Client: Which surface of the target does this binder cover?

Consultant: A mostly helical face of a putative bacterial pre-16S rRNA nuclease, along with a neighbouring strand and loops. The structures and verdicts here all come from computation, with no affinity measured.

Client: The target sequence is MVRILGIDWGERRVGVALSDESRTIASPHSVIVRSPSINKDLGRILKLVGEHDVACVVVGNPITMDGTQGPAADKVEKIVGKLRNLLDVPVVTWDERLSTAEAQKVLIDGDVSRRKRKKIVDRVAAALILQTYLDSGSWREN

The starting minibinder is MTKEEKELEFKMVFRMLSMFMERQLKKVKKIIRSKKHLKEWKKIRKKFKKLKKNVHKIKTLEELLKPFEPIAEKLRKLRERAKKEQ

The first round is Q24P, where the binder's Gln24 rests against target Asp135. What happens?

Consultant: The modelled interaction gets much weaker, and no reliable pose emerges. Proline probably disrupts the binder's first helix.

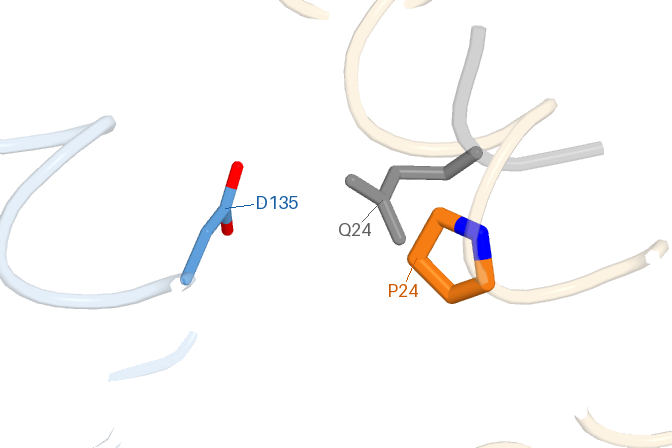
Q24P beside target Asp135, with the old side chain gray, the new one orange and target residues blue. These views use one predicted model apiece and draw its polar contacts as dashes; the description keeps to bonds found in a majority of the models.

Client: What about M16V? That methionine lies against target Ala127 and Leu128.

Consultant: It is far inferior by the score. Valine only grazes target Val106 and Leu128, apparently too short to fill the space in this design.

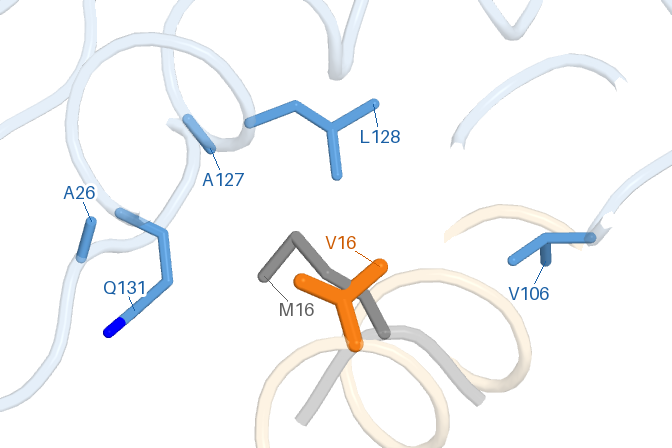
M16V with target Val106, Ala127 and Leu128.

Client: L65F changes a third-helix leucine that touches target Ile25 and Ser27.

Consultant: Expect a much weaker binder. Its placement is uncertain, and the ring may be too bulky there.

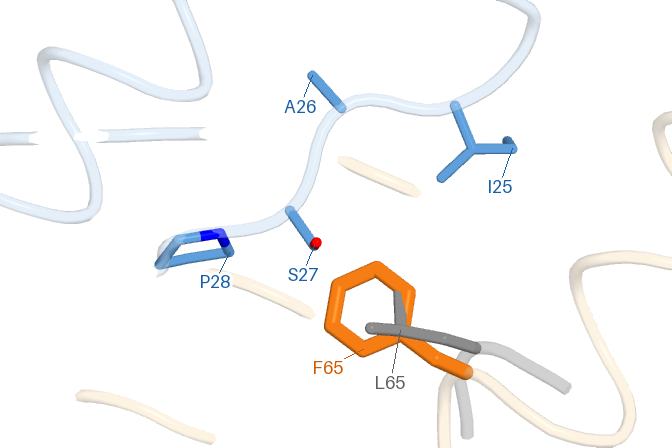
L65F with target Ile25 and Ser27.

Client: Next come M1Y, L8E and R23Y. Binder Met1 brushes target Arg123, Leu8 meets target Val112 and Ile120, and binder Arg23 pairs with target Glu102.

Consultant: The modelled interaction weakens sharply, leaving no dependable pose. Putting charge on a hydrophobic patch and removing a salt bridge could both hurt, but their effects can't be separated.

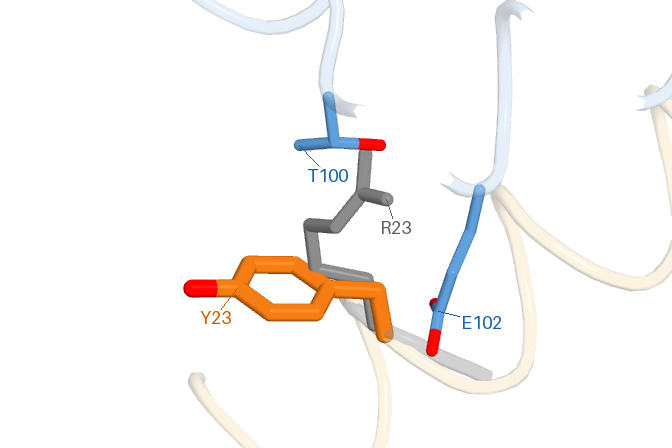
R23Y, overlaid on the earlier pose, with target Thr100 and Glu102.

Client: And V13L with F20L? Val13 touches target Pro28, while Phe20 covers target Leu128, Gln131 and Thr132.

Consultant: The score is essentially level, so the incumbent, our best design so far, stays. Both leucines keep those partners, suggesting some freedom in hydrophobic shape.

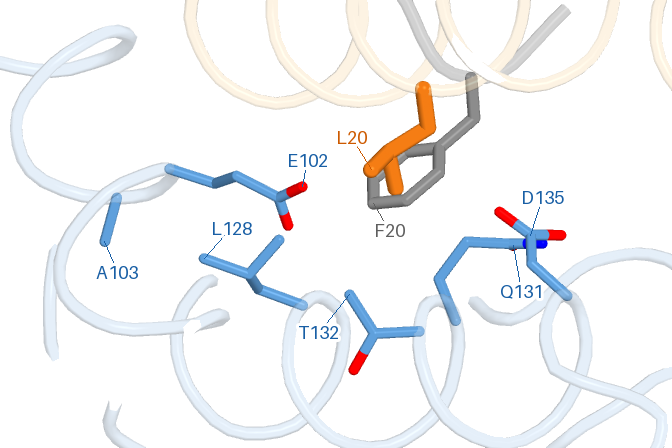
F20L with target Leu128, Gln131 and Thr132.

Client: L17S and F20H alter that same phenylalanine and a leucine lying on target Ile25.

Consultant: This is expected to be a far weaker binder, with no settled pose. Two nonpolar contacts become more polar at once, which plausibly undermines the packing.

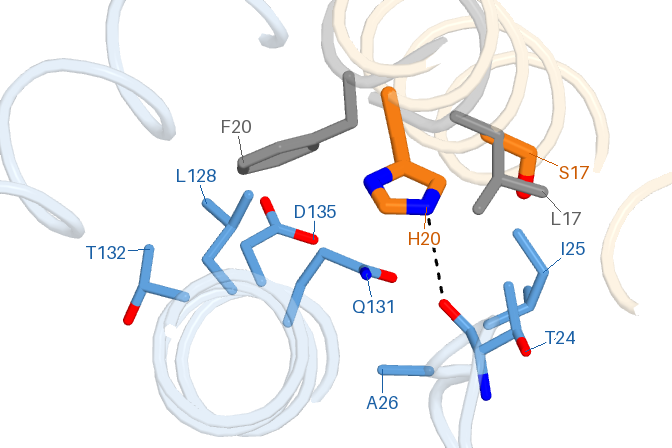
F20H and L17S with target Ile25, Leu128 and Gln131.

Client: How about L8E with E9L? Leu8 sits on target Val112 and Ile120. Glu9 touches target Pro28 and Ile120 and forms a salt bridge with Arg123.

Consultant: The pair is greatly inferior by the score and can't be placed confidently. L8E is shared with round four, which casts suspicion on a charge there without proving it responsible.

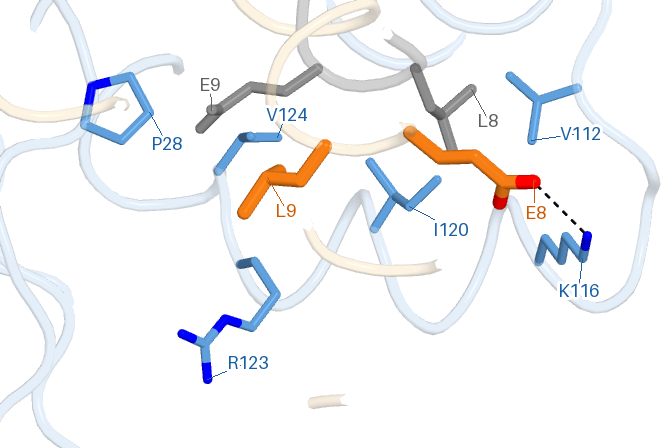
L8E and E9L with target Pro28, Val112, Ile120 and Arg123.

Client: M16Y revisits the methionine over target Ala127 and Leu128.

Consultant: The modelled interaction gets far weaker, with no trustworthy pose. A rigid, polar-tipped ring may not fit where flexible methionine does.

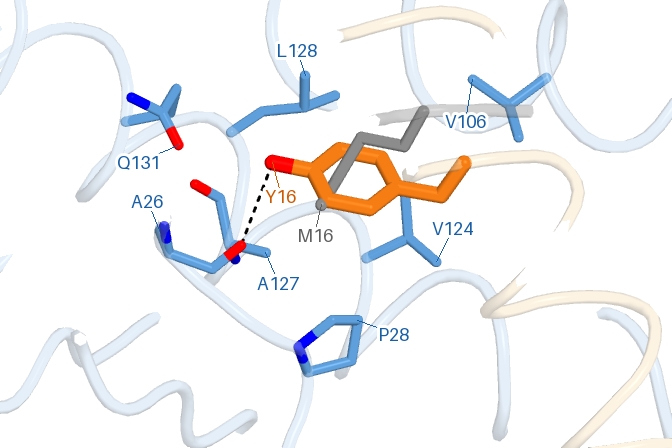
M16Y with target Val124, Ala127 and Leu128.

Client: Now E9L, M12V and E73Y. Glu9 has its bridge to target Arg123, Met12 contacts target Val106, Leu107 and Val124, and Glu73 skims target Ser22 and Thr24.

Consultant: This is expected to be a stronger binder, and it becomes the incumbent. Leu9 touches target Pro28, Val12 meets Leu107, Ile120 and Val124, and Tyr73 rests on Ser22. Binder Arg76 also gains hydrogen bonds to the target backbone. Better packing may outweigh the lost bridge, though no single mutation can take the credit.

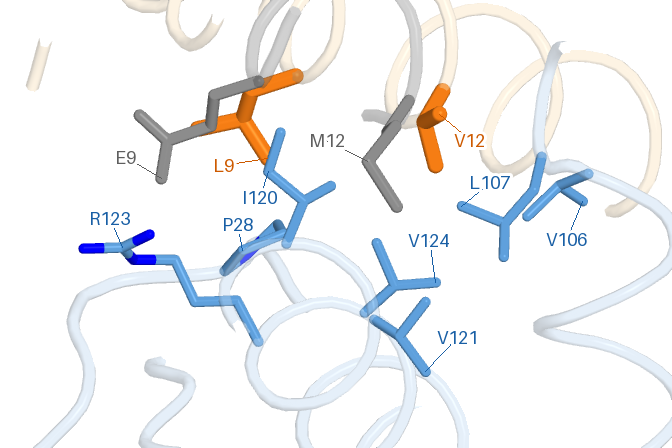
M12V and E9L with target Pro28, Leu107, Ile120 and Val124.

Client: What of R15M and A72L? Arg15 leans on target Val106, and Ala72 is just within reach of target Thr24 and Ile25.

Consultant: By the score, they are far inferior. Met15 adds target Asp109 and Leu72 makes only glancing contacts, while binder Tyr73 and Arg76 lose interactions with target Ser22. The larger leucine might displace the third helix.

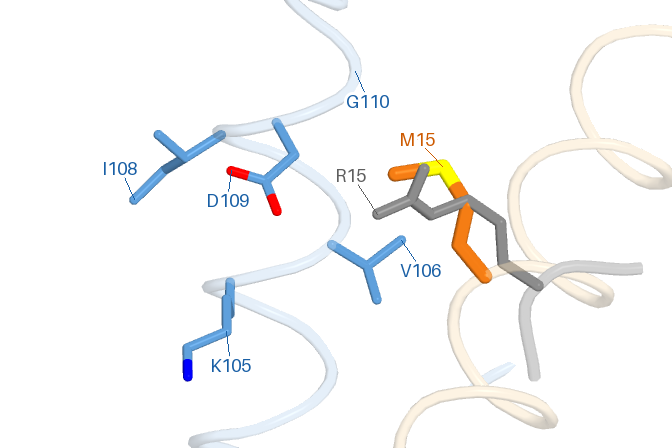
R15M with target Val106 and Asp109.

Client: Y73K replaces the tyrosine on target Ser22.

Consultant: The modelled interaction gets weaker. Lysine still reaches Ser22, but binder Arg76 loses target Trp139 and its hydrogen bond to the backbone of target Arg23. The ring may help position that neighbour.

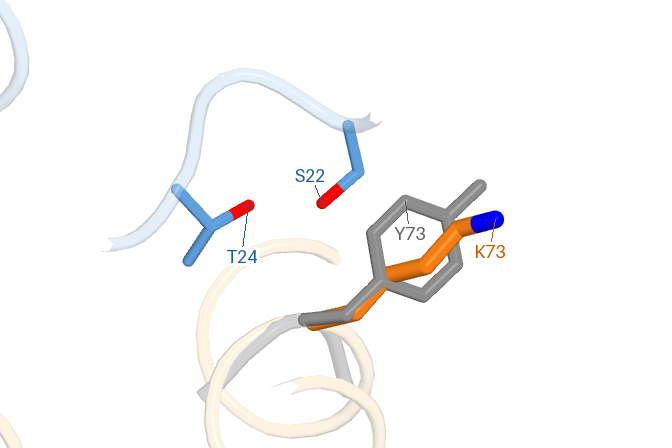
Y73K with target Ser22 and Thr24.

Client: Then L9M with R76P? Leu9 touches target Pro28. Arg76 hydrogen-bonds to target Ser22, Arg23 and Thr24, lies against Trp139 and sits near Arg140.

Consultant: A much weaker binder is expected, and the pose becomes uncertain. Proline in the third helix is the likelier cause, though it isn't tested alone.

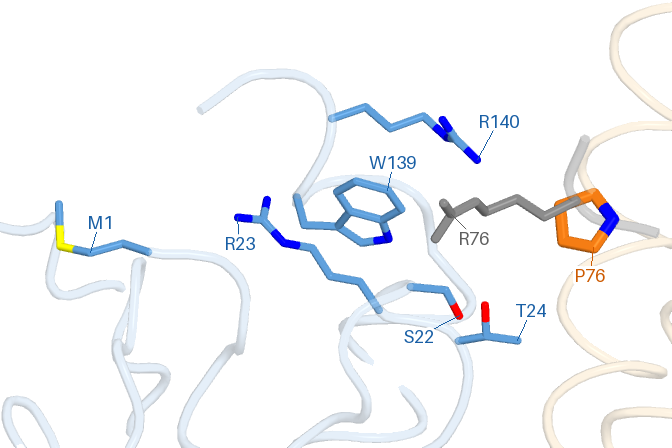
R76P with target Ser22, Arg23, Thr24 and Trp139.

Client: In L65N, the leucine being replaced now contacts target Ser27.

Consultant: That is superior by the score and is carried forward. Asn65 keeps Ser27, while binder Met16 gains target Pro28, Leu17 gains Ser27, and Glu5 pairs with Lys119, although some other contacts go. Given the phenylalanine result, a compact polar group seems better suited beside this serine.

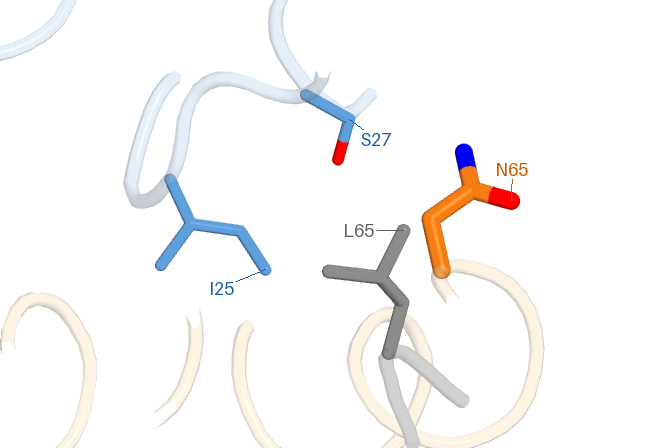
L65N with target Ile25 and Ser27.

Client: What do K27R and R76H do? Lys27 forms a salt bridge and a backbone hydrogen bond with target Asp135. Arg76 engages target Ser22, Arg23 and Trp139, near Arg140.

Consultant: The modelled interaction gets stronger, giving a new incumbent. Arg27 keeps both bonds and also packs against Asp135, while His76 settles on target Met1 and Ser22. Closer packing or less repulsion from Arg140 could each contribute.

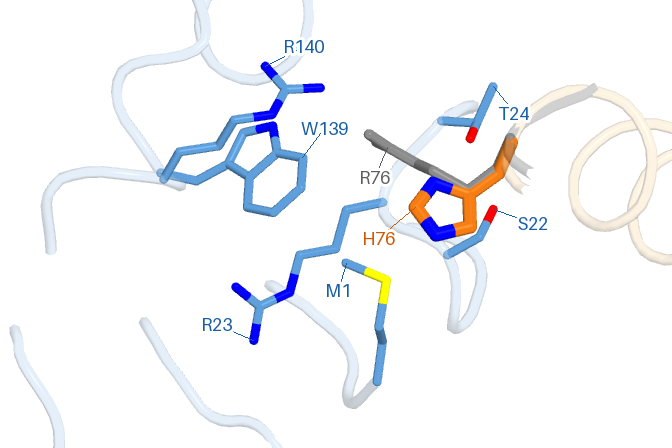
R76H with target Met1, Ser22 and Arg140.

Client: M16V comes up again, with the methionine now touching target Pro28, Val106, Val124, Ala127 and Leu128.

Consultant: This time the score hardly moves, and Met16 stays. Valine retains only Val106, but binder Phe20 gains target Ala26 and Ala127. That may compensate, so the cost of shortening this side chain seems to depend on the surrounding design.

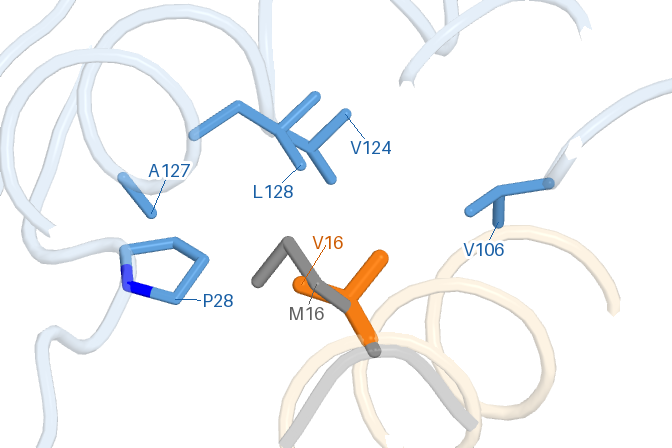
M16V with target Pro28, Val106, Val124, Ala127 and Leu128.

Client: And Q24S? The glutamine touches target Thr24 and hydrogen-bonds to Asp135.

Consultant: Predicted binding is about unchanged, so the incumbent holds. Serine only brushes Thr24, and binder Arg23 and Arg27 each lose a bond to Asp135. The contacts don't explain why this costs so little.

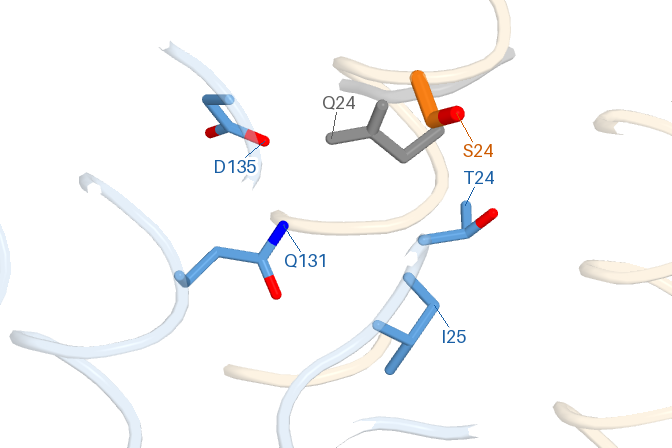
Q24S with target Thr24 and Asp135.

Client: R79Y removes a positive charge near target Arg140.

Consultant: It scores much the same and isn't kept. Tyrosine makes only slight contact with Arg140, suggesting that this repulsion matters little.

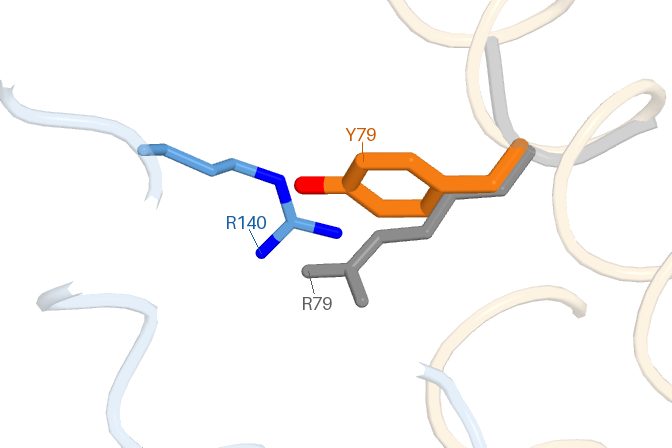
R79Y with target Arg140.

Client: What about R27A with E69K? Arg27 holds target Asp135, while Glu69 pairs with target Arg3 and touches Asp20.

Consultant: The modelled interaction gets much weaker. Ala27 has no lasting contact, Lys69 puts a positive charge beside Arg3, and binder Asn65 loses target Ser27. Losing two salt bridges probably explains it, in unknown shares.

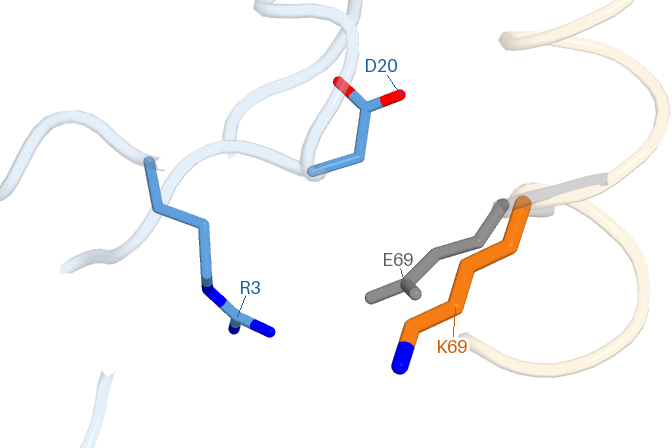
E69K with target Arg3 and Asp20.

Client: Which design is best overall?

Consultant: The one from round fourteen, carrying E9L, M12V, K27R, L65N, E73Y and R76H. It is far superior to the start by the score, with a confidently predicted interface.

Its sequence is MTKEEKELLFKVVFRMLSMFMERQLKRVKKIIRSKKHLKEWKKIRKKFKKLKKNVHKIKTLEELNKPFEPIAYKLHKLRERAKKEQ

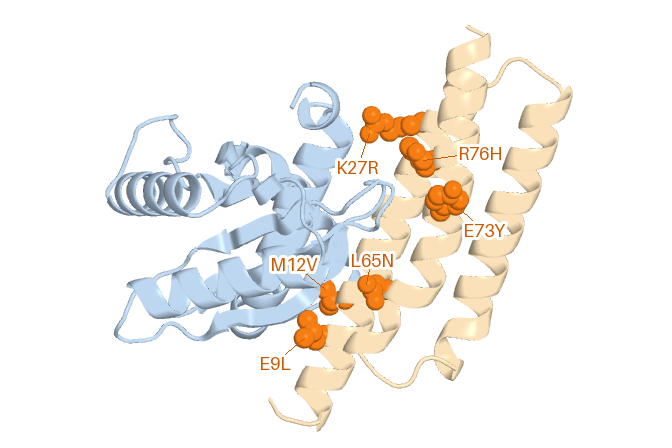
The final complex, with the target pale blue, the binder pale orange and side chains that differ from the start as orange spheres.

Client: So what does this target want?

Consultant: The predictions favor a hydrophobic stripe on the binder's first helix. Leu8, Leu9 and Val12 gather around target Ile120, and Met16 and Phe20 cover target Leu128 and its neighbours. Leucine is tolerated at 13 and 20, but valine at 16 only in the later design.

Around that stripe, they favor complementary charges: binder Arg23 and Arg27 facing target Glu102 and Asp135, and binder Glu69 facing target Arg3. On the third helix, compact, polar Asn65 hydrogen-bonds to target Ser27, tyrosine outscores lysine at 73, and His76 fits beside target Ser22. Binder positions 24 and 79 have some latitude.

They disfavor helical prolines and the large rings tried at 16 and 65. On evidence from combined mutations only, they also disfavor charge at 8, polar replacements at 17 and 20, and stripping the salt bridges at 27 and 69.